Designing a minibinder for a Shimazuella DUF1934 domain-containing protein

Target sequence: MLKTLYIKSTIHAVDGDHPEVIEQQFDAEFLQIEDEIQILYQEGEGEQISTVRIFSYENKMIILRNGPIRYQQTYVTGEPTLCKMELPGGQIEVVVKTHSYFRTSESISCQFTLEESNQMKLGDYQLELEWKL

Starting binder: MNNDKNISFDFMALFFAAVIILIEAIKRGEKGVENLKIKLRALHDYMIKNLSRKGKKKLKRLLKKYEDYEFIKELLDIVEEKLKEE

Co-folded model of the target and the binder:
């Protein structure tokens, strides 16, 4: 079922004076099977196009990106997860520490920190998804 | 020319994280700085091709904070040149 997906991201980089806010809008396909919501959309154009698939559960979320750059990012409150980003030049790895995740019938909110090998904080992030027909 | 290309927020967040990782590696004299530069250049190439004009301005603002680092200045110059073309 096609719906309009709105994504607002707030990035608090280490040593940043002000947060960076990114707002995006996509036409996305939604599928719900029990407590699983899948959201599928395309980003970019031509040879640089990426497919993004989000698996949202009551207590966790997984974002898969497939294209010129590929990764899987998993958000589980209180449980550190590893994100490996595959690039033409090799991998970059970060740890995702999710502080809060909650979902309503029309929205997802997630707050997390990215760290390098659990030793260095790279920034704090807020991800807010909202959709409507 | 109107360019509505967008890139995922989590990709942007990961790029900013990679910049910080490189800067700290340089400060500490860690091994692997050249490999990090290769990876970061690949990310920067992707970002430049896919970011809107507004997104490129945000990228410029971040990179400008670290312009005292020669490699970051190189990336910044590329963004500034692209913004002039648009």
């Amino acid at each position: 079922m096609l719906k309009t997906l709105y994504i607002k991201s707030t990035i608090h980089a280490v040593d940043g004076d002000h947060p960076e806010v990114i707002e995006q809008q996509f036409d996305a396909e939604f599928l719900q099977i029990e407590d699983e919501i899948q959201i599928l959309y395309q980003e970019g154009e031509g040879e640089q196009i990426s497919t993004v698939r989000i698996f949202s559960y009551e207590n966790k979320m997984i974002i898969l990106r497939n294209g010129p750059i590929r990764y899987q990012q998993t958000y589980v409150t209180g449980e550190p997860t590893l994100c490996k980003m595959e690039l033409p030049g090799g991998q970059i790895e970060v740890v995702v520490k999710t502080h809060s995740y909650f979902r309503t019938s029309e929205s997802i909110s997630c707050q997390f920190t990215l760290e390098e090998s659990n030793q260095m904080k790279l920034g704090d992030y807020q991800l807010e998804l909202e959709w409507k027909l | 020319m109107n360019n509505d290309k967008n890139i995922s927020f989590d990709f942007m967040a990961l790029f900013f994280a990679a910049v910080i990782i490189l800067i700290e590696a340089i400060k500490r004299g860690e091994k692997g700085v050249e490999n990090l530069k290769i990876k970061l250049r690949a990310l920067h190439d992707y970002m430049i091709k896919n970011l809107s004009r507004k997104g490129k301005k945000k990228l410029k603002r971040l990179l400008k904070k670290y312009e005292d680092y020669e490699f970051i200045k190189e990336l910044l110059d590329i963004v500034e040149e692209k913004l002039k073309e648009e």

All structures and outcomes here come from computational prediction, and none is measured.

The first variant changes the binder's S to D at position 8 and D to S at position 10. S8 hydrogen-bonds to target E43 and R65, while D10 pairs with that arginine and hydrogen-bonds to target Y71. Is this variant predicted to bind more strongly?

Result: No, about equally, so the starting design stays. D8 takes over the salt bridge but sits near the like-charged E43, and S10 keeps the bond to Y71. Moving the charge probably just trades one pairing for another.

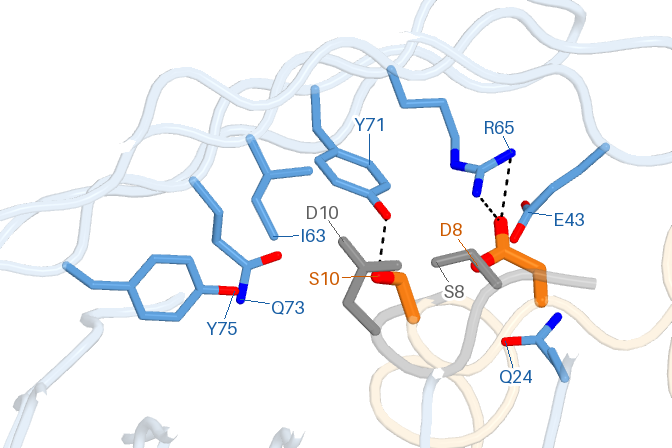
Positions 8 (S to D) and 10 (D to S) near target E43, R65 and Y71, with old side chains gray, new ones orange and the target blue. Only one of the repeated predictions is pictured each time, with dashes for its possible hydrogen bonds; the text goes by what most predictions agree on, which may be fewer bonds.

In the first helix, binder E24 rests against target M120. Would E to N at position 24 give the target a stronger predicted partner?

Result: Yes, far stronger, and this becomes the best design so far. N24 keeps M120 and hydrogen-bonds to target E116, which also gains a salt bridge with binder R28. A neutral amide likely suits this acidic neighbor better than another negative charge.

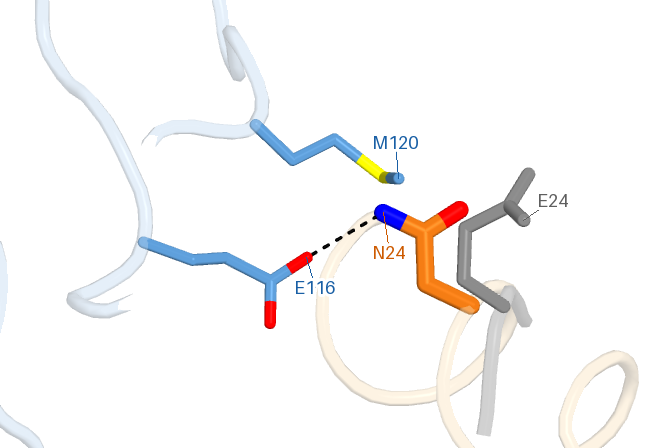
E to N at position 24, with target E116 and M120.

Nearby, binder I21 lies against target E116 and L122. With I to K at position 21, how would the binder fare in the prediction?

Result: On par, and the change is dropped. K21 keeps both contacts, adds a salt bridge to E116, and reaches target I92 and the E93 backbone. The cost of partly burying a charge may cancel these additions.

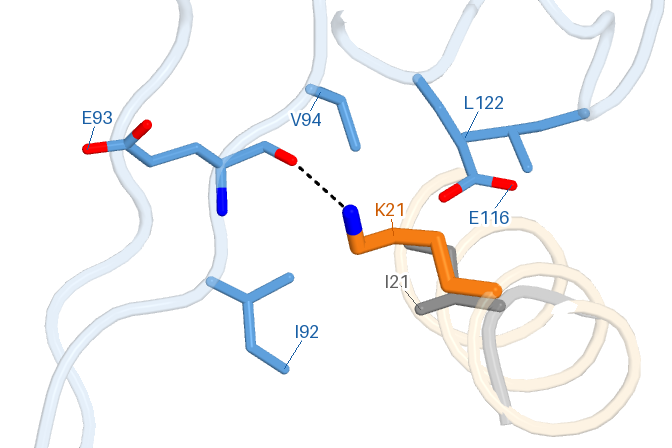
I to K at position 21, with target I92, E93, E116 and L122.

Binder G55, in the third helix, has no lasting target contact. Does G to Q at position 55 improve or spoil predicted binding?

Result: It improves it and is kept. Q55 only grazes target I22 and Q24, which explains little. Replacing glycine may steady the helix, and binder N6 now meets the target's strand from Q24 to F26.

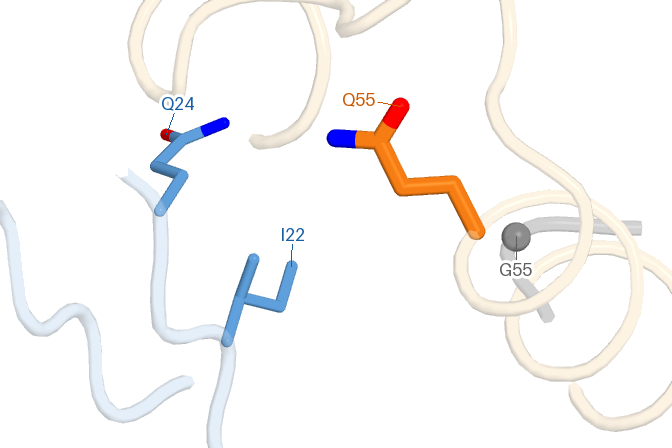
G to Q at position 55, with target I22 and Q24.

Say we make A to H at position 13 and K to R at position 65. Binder A13 touches target Y125, and binder K65 hydrogen-bonds to the backbone of target D15. Gain, loss or no real change?

Result: A predicted gain, and both are carried forward. H13 hydrogen-bonds to target S9 and fits against I11 and Y125, while the new arginine rests on D15. Histidine plausibly fills space that alanine leaves empty, though neither change is tested alone.

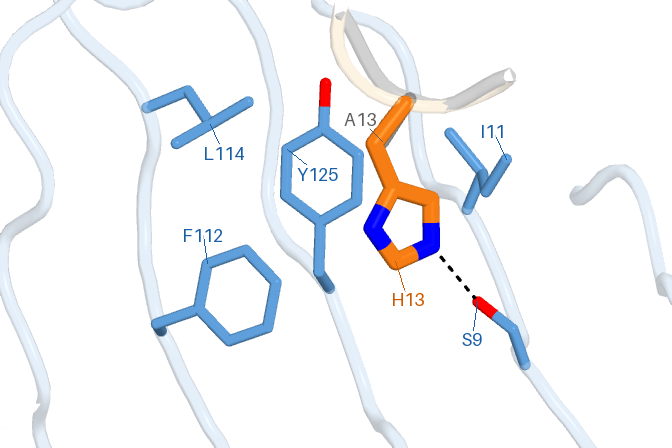
A to H at position 13, with target S9, I11 and Y125.

Binder I20 contacts target V14 and L122. Does I to Q at position 20 raise, lower or preserve predicted binding?

Result: It preserves it, and I20 stays. Glutamine reaches the same residues, suggesting that this spot does not require a fully nonpolar side chain.

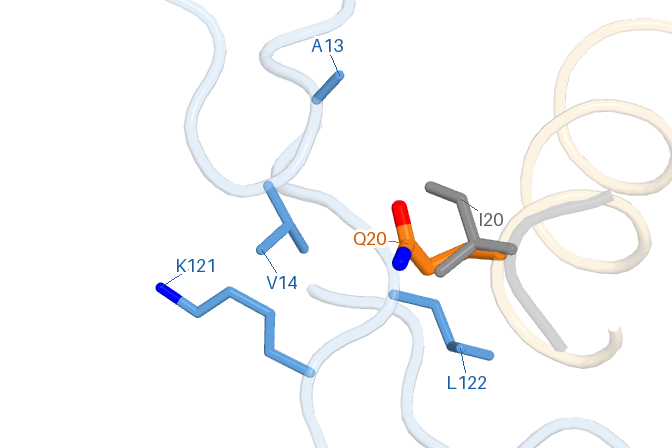
I to Q at position 20, with target V14 and L122.

The next variant combines F to T at position 16, I to F at position 21, L to F at position 36 and R to W at position 61. F16 lies on target I11 and E20, I21 on E116 and L122, L36 brushes I92, and R61 pairs with E20. Is it a stronger binder in the prediction?

Result: No, far weaker, and it is discarded. The model cannot place the binder reliably, so no new contacts can be read. Lost packing, a lost salt bridge and crowding by new rings are all possible causes.

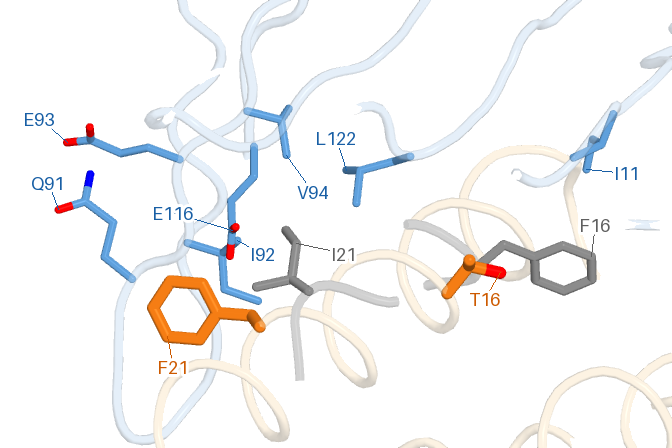
F to T at position 16 and I to F at position 21, with target I11, I92, E116 and L122.

Binder N2, in the opening loop, makes no persistent contact. Would N to K at position 2 make a stronger predicted partner?

Result: No, an equivalent one, and it is not adopted. K2 only skims target D27, probably too loosely for the opposite charges to matter.

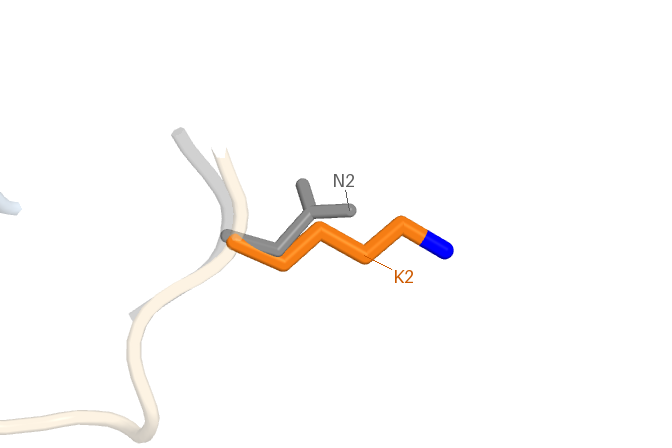
N to K at position 2, with no target residue close enough to show.

Consider N to Q at position 6, F to M at position 9, F to W at position 11 and Y to S at position 46. N6 meets target Q24 and F26, and F9 nestles among target I7, I63, L127 and L129. F11 lies on target R65 and I69, while Y46 hydrogen-bonds to E43 and S50 and touches Q48, P68 and I69. How would this variant fare?

Result: Far worse in the prediction, so it is set aside. M9 leaves the nonpolar pocket for target S9, I22 and Q24. Q6 loses its hydrogen bond, S46 bonds only to Q48, and W11 keeps similar packing. The vacated pocket is a plausible cause, but it is not isolated.

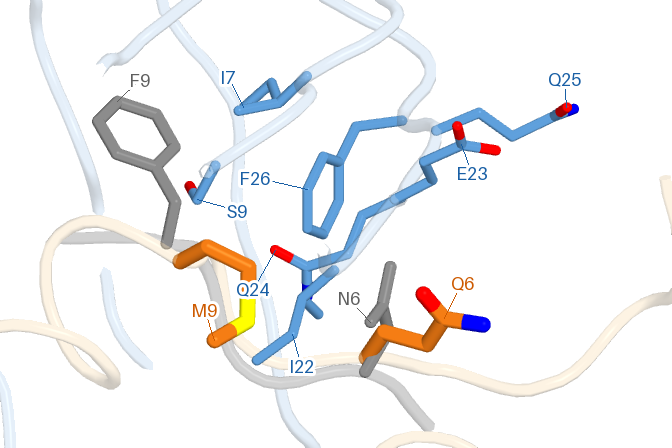
N to Q at position 6 and F to M at position 9, with target I7, S9, I22, Q24 and F26.

Binder Y46 spans target E43, Q48, S50, P68 and I69. Does Y to E at position 46, on its own, improve or spoil predicted binding?

Result: It seems to do neither, and tyrosine stays. E46 touches only P68 and I69, while binder K49 gains a hydrogen bond to Q48. The ring appears dispensable, hinting that its removal is not the main problem in the previous variant.

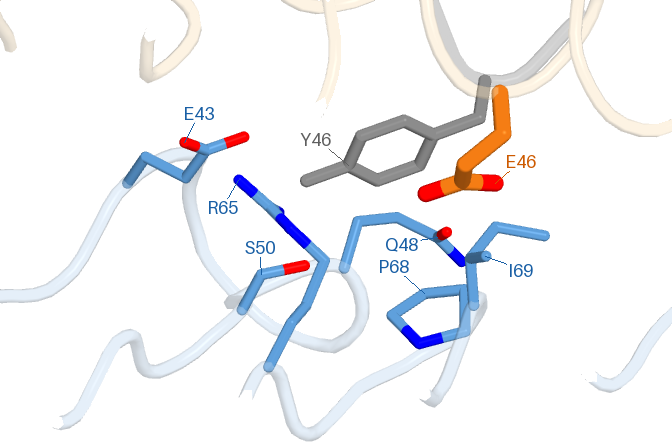
Y to E at position 46, with target E43, Q48, S50, P68 and I69.

Say we combine I to V at position 7, I to Q at position 20, K to R at position 27 and K to A at position 58. Binder I7 meets target Q24 and E43, I20 touches V14 and L122, K27 has no regular partner, and K58 hydrogen-bonds to the V21 backbone. Gain, loss or no real change?

Result: A predicted gain, and all four enter the best design so far. V7 and Q20 keep their predecessors' contacts, R27 forms a salt bridge with target D15, and A58 sits against target E20 and I22. Since the change at position 20 makes no difference alone, the benefit probably involves the others, perhaps the new charge pair.

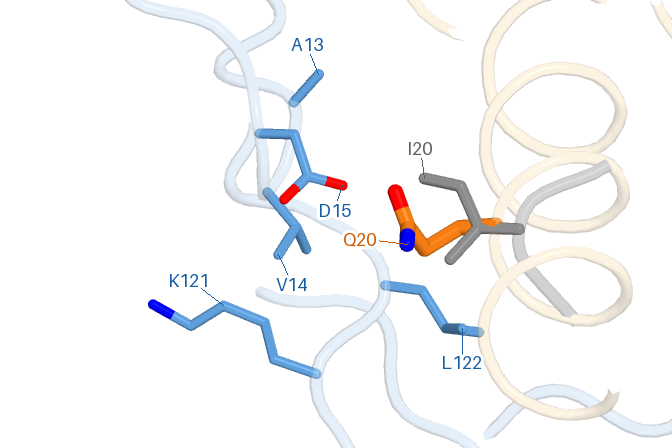
I to Q at position 20, with target V14, D15 and L122.

In the second helix, binder K39 runs along target L87 and G89 to I92, hydrogen-bonding to the Q91 backbone, and N50 bonds to target Q48. Does K to M at position 39 with N to F at position 50 raise, lower or preserve predicted binding?

Result: The pair preserves it and is not kept. M39 covers the same stretch, and F50 lies on target G44, E45 and Q48. Both lose their hydrogen bonds, for which nonpolar contact may compensate.

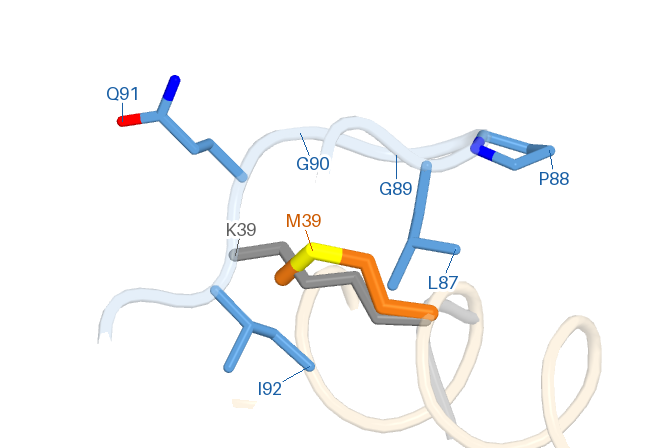
K to M at position 39, with the target stretch from L87 to I92.

Binder D10 pairs with target R65, hydrogen-bonds to Y71 and touches I63. Is the variant with D to E at position 10 predicted to bind more strongly?

Result: No, equivalently, so D10 remains. E10 makes the same contacts, suggesting that the site accommodates either length of acid.

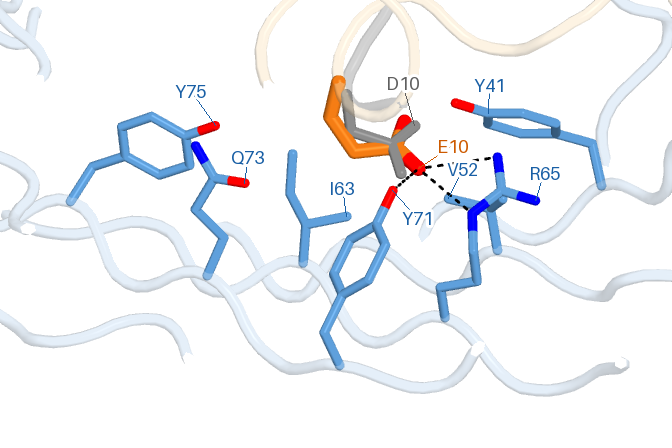
D to E at position 10, with target I63, R65 and Y71.

Now take L to H at position 14, A to V at position 17, Q to F at position 20 and R to N at position 27. L14 sits among target Y71, Q73, C83, M85 and V94. A17 touches target L122, Q20 touches V14 and L122, and R27 pairs with D15. Would the target gain a stronger predicted partner?

Result: No, a far weaker one, which is dropped. H14 bonds to Q73 but loses V94, V17 adds V94 and L114, F20 loses V14, and N27 loses the salt bridge. Binder N24 also lets go of target E116. A polar ring in a largely nonpolar pocket may be costly, though no single change can be blamed.

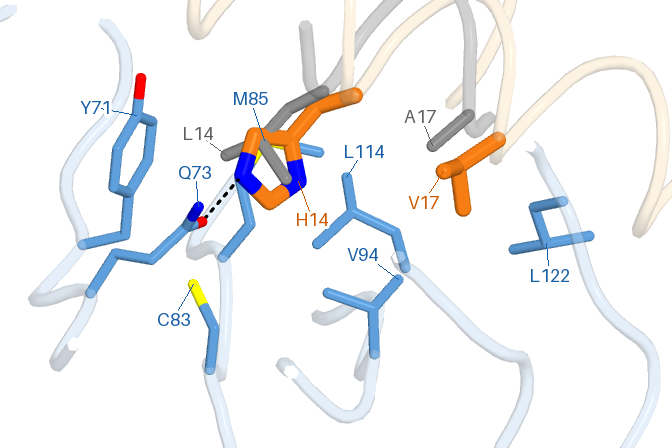
L to H at position 14 and A to V at position 17, with target Y71, Q73, M85, V94 and L122.

Binder K39 still lines the target's L87 to I92 stretch and bonds to the Q91 backbone. How would K to M at position 39 fare alone?

Result: On par in the prediction, and lysine stays. Methionine keeps the packing without the hydrogen bond, so a long side chain seems to serve here with or without a charge.

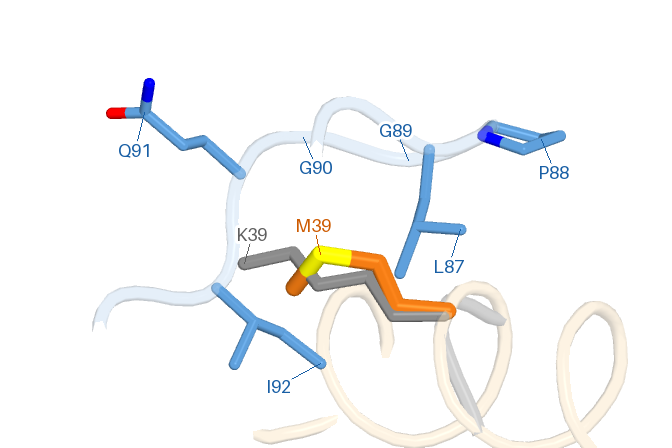
K to M at position 39, beside target L87 through I92.

Binder K54, in the third helix, just brushes target E23. Does K to E at position 54 improve or spoil predicted binding?

Result: Apparently neither, and it is not adopted. E54 has no lasting contact, so the position probably lies too far out for its charge to count.

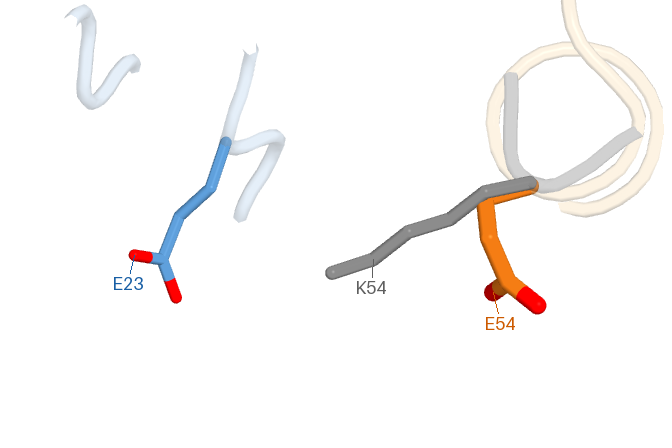
K to E at position 54, with target E23.

The best design overall is predicted to bind far better than the start, with a confidently modelled interface. It carries V7, H13, Q20, N24, R27, Q55, A58 and R65.

Final binder: MNNDKNVSFDFMHLFFAAVQILINAIRRGEKGVENLKIKLRALHDYMIKNLSRKQKKALKRLLKRYEDYEFIKELLDIVEEKLKEE

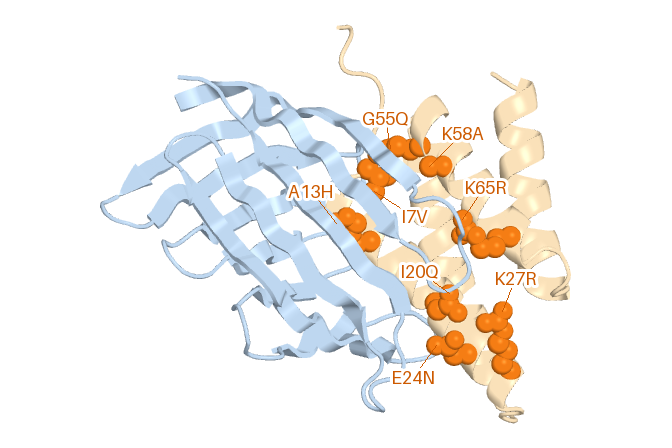
The final complex, with the target pale blue, the binder pale orange and changed side chains as orange spheres.

The predictions favor a first helix that sets nonpolar side chains into the target's strands: binder F9 among target I7, I54, I63, L127 and L129, L14 by target M85 and V94, and F16 on target I11. Variants replacing these fare far worse, though always with other changes present. Binder position 13 appears to suit histidine, which both packs and hydrogen-bonds to target S9.

Around this core, the predictions favor polar partners for the target's charges. The clearest is a neutral amide at binder position 24 beside target E116. The best design also sets binder R28 against target E116, R27 against D15, R61 against E20, and an acid at position 10 against target R65. Glutamine is preferred to glycine at binder position 55, while positions 2, 20, 39, 46 and 54 tolerate the single changes tried. Avoid an acid at position 24, and be wary of polar or smaller replacements in the nonpolar core and of adding several bulky rings at once.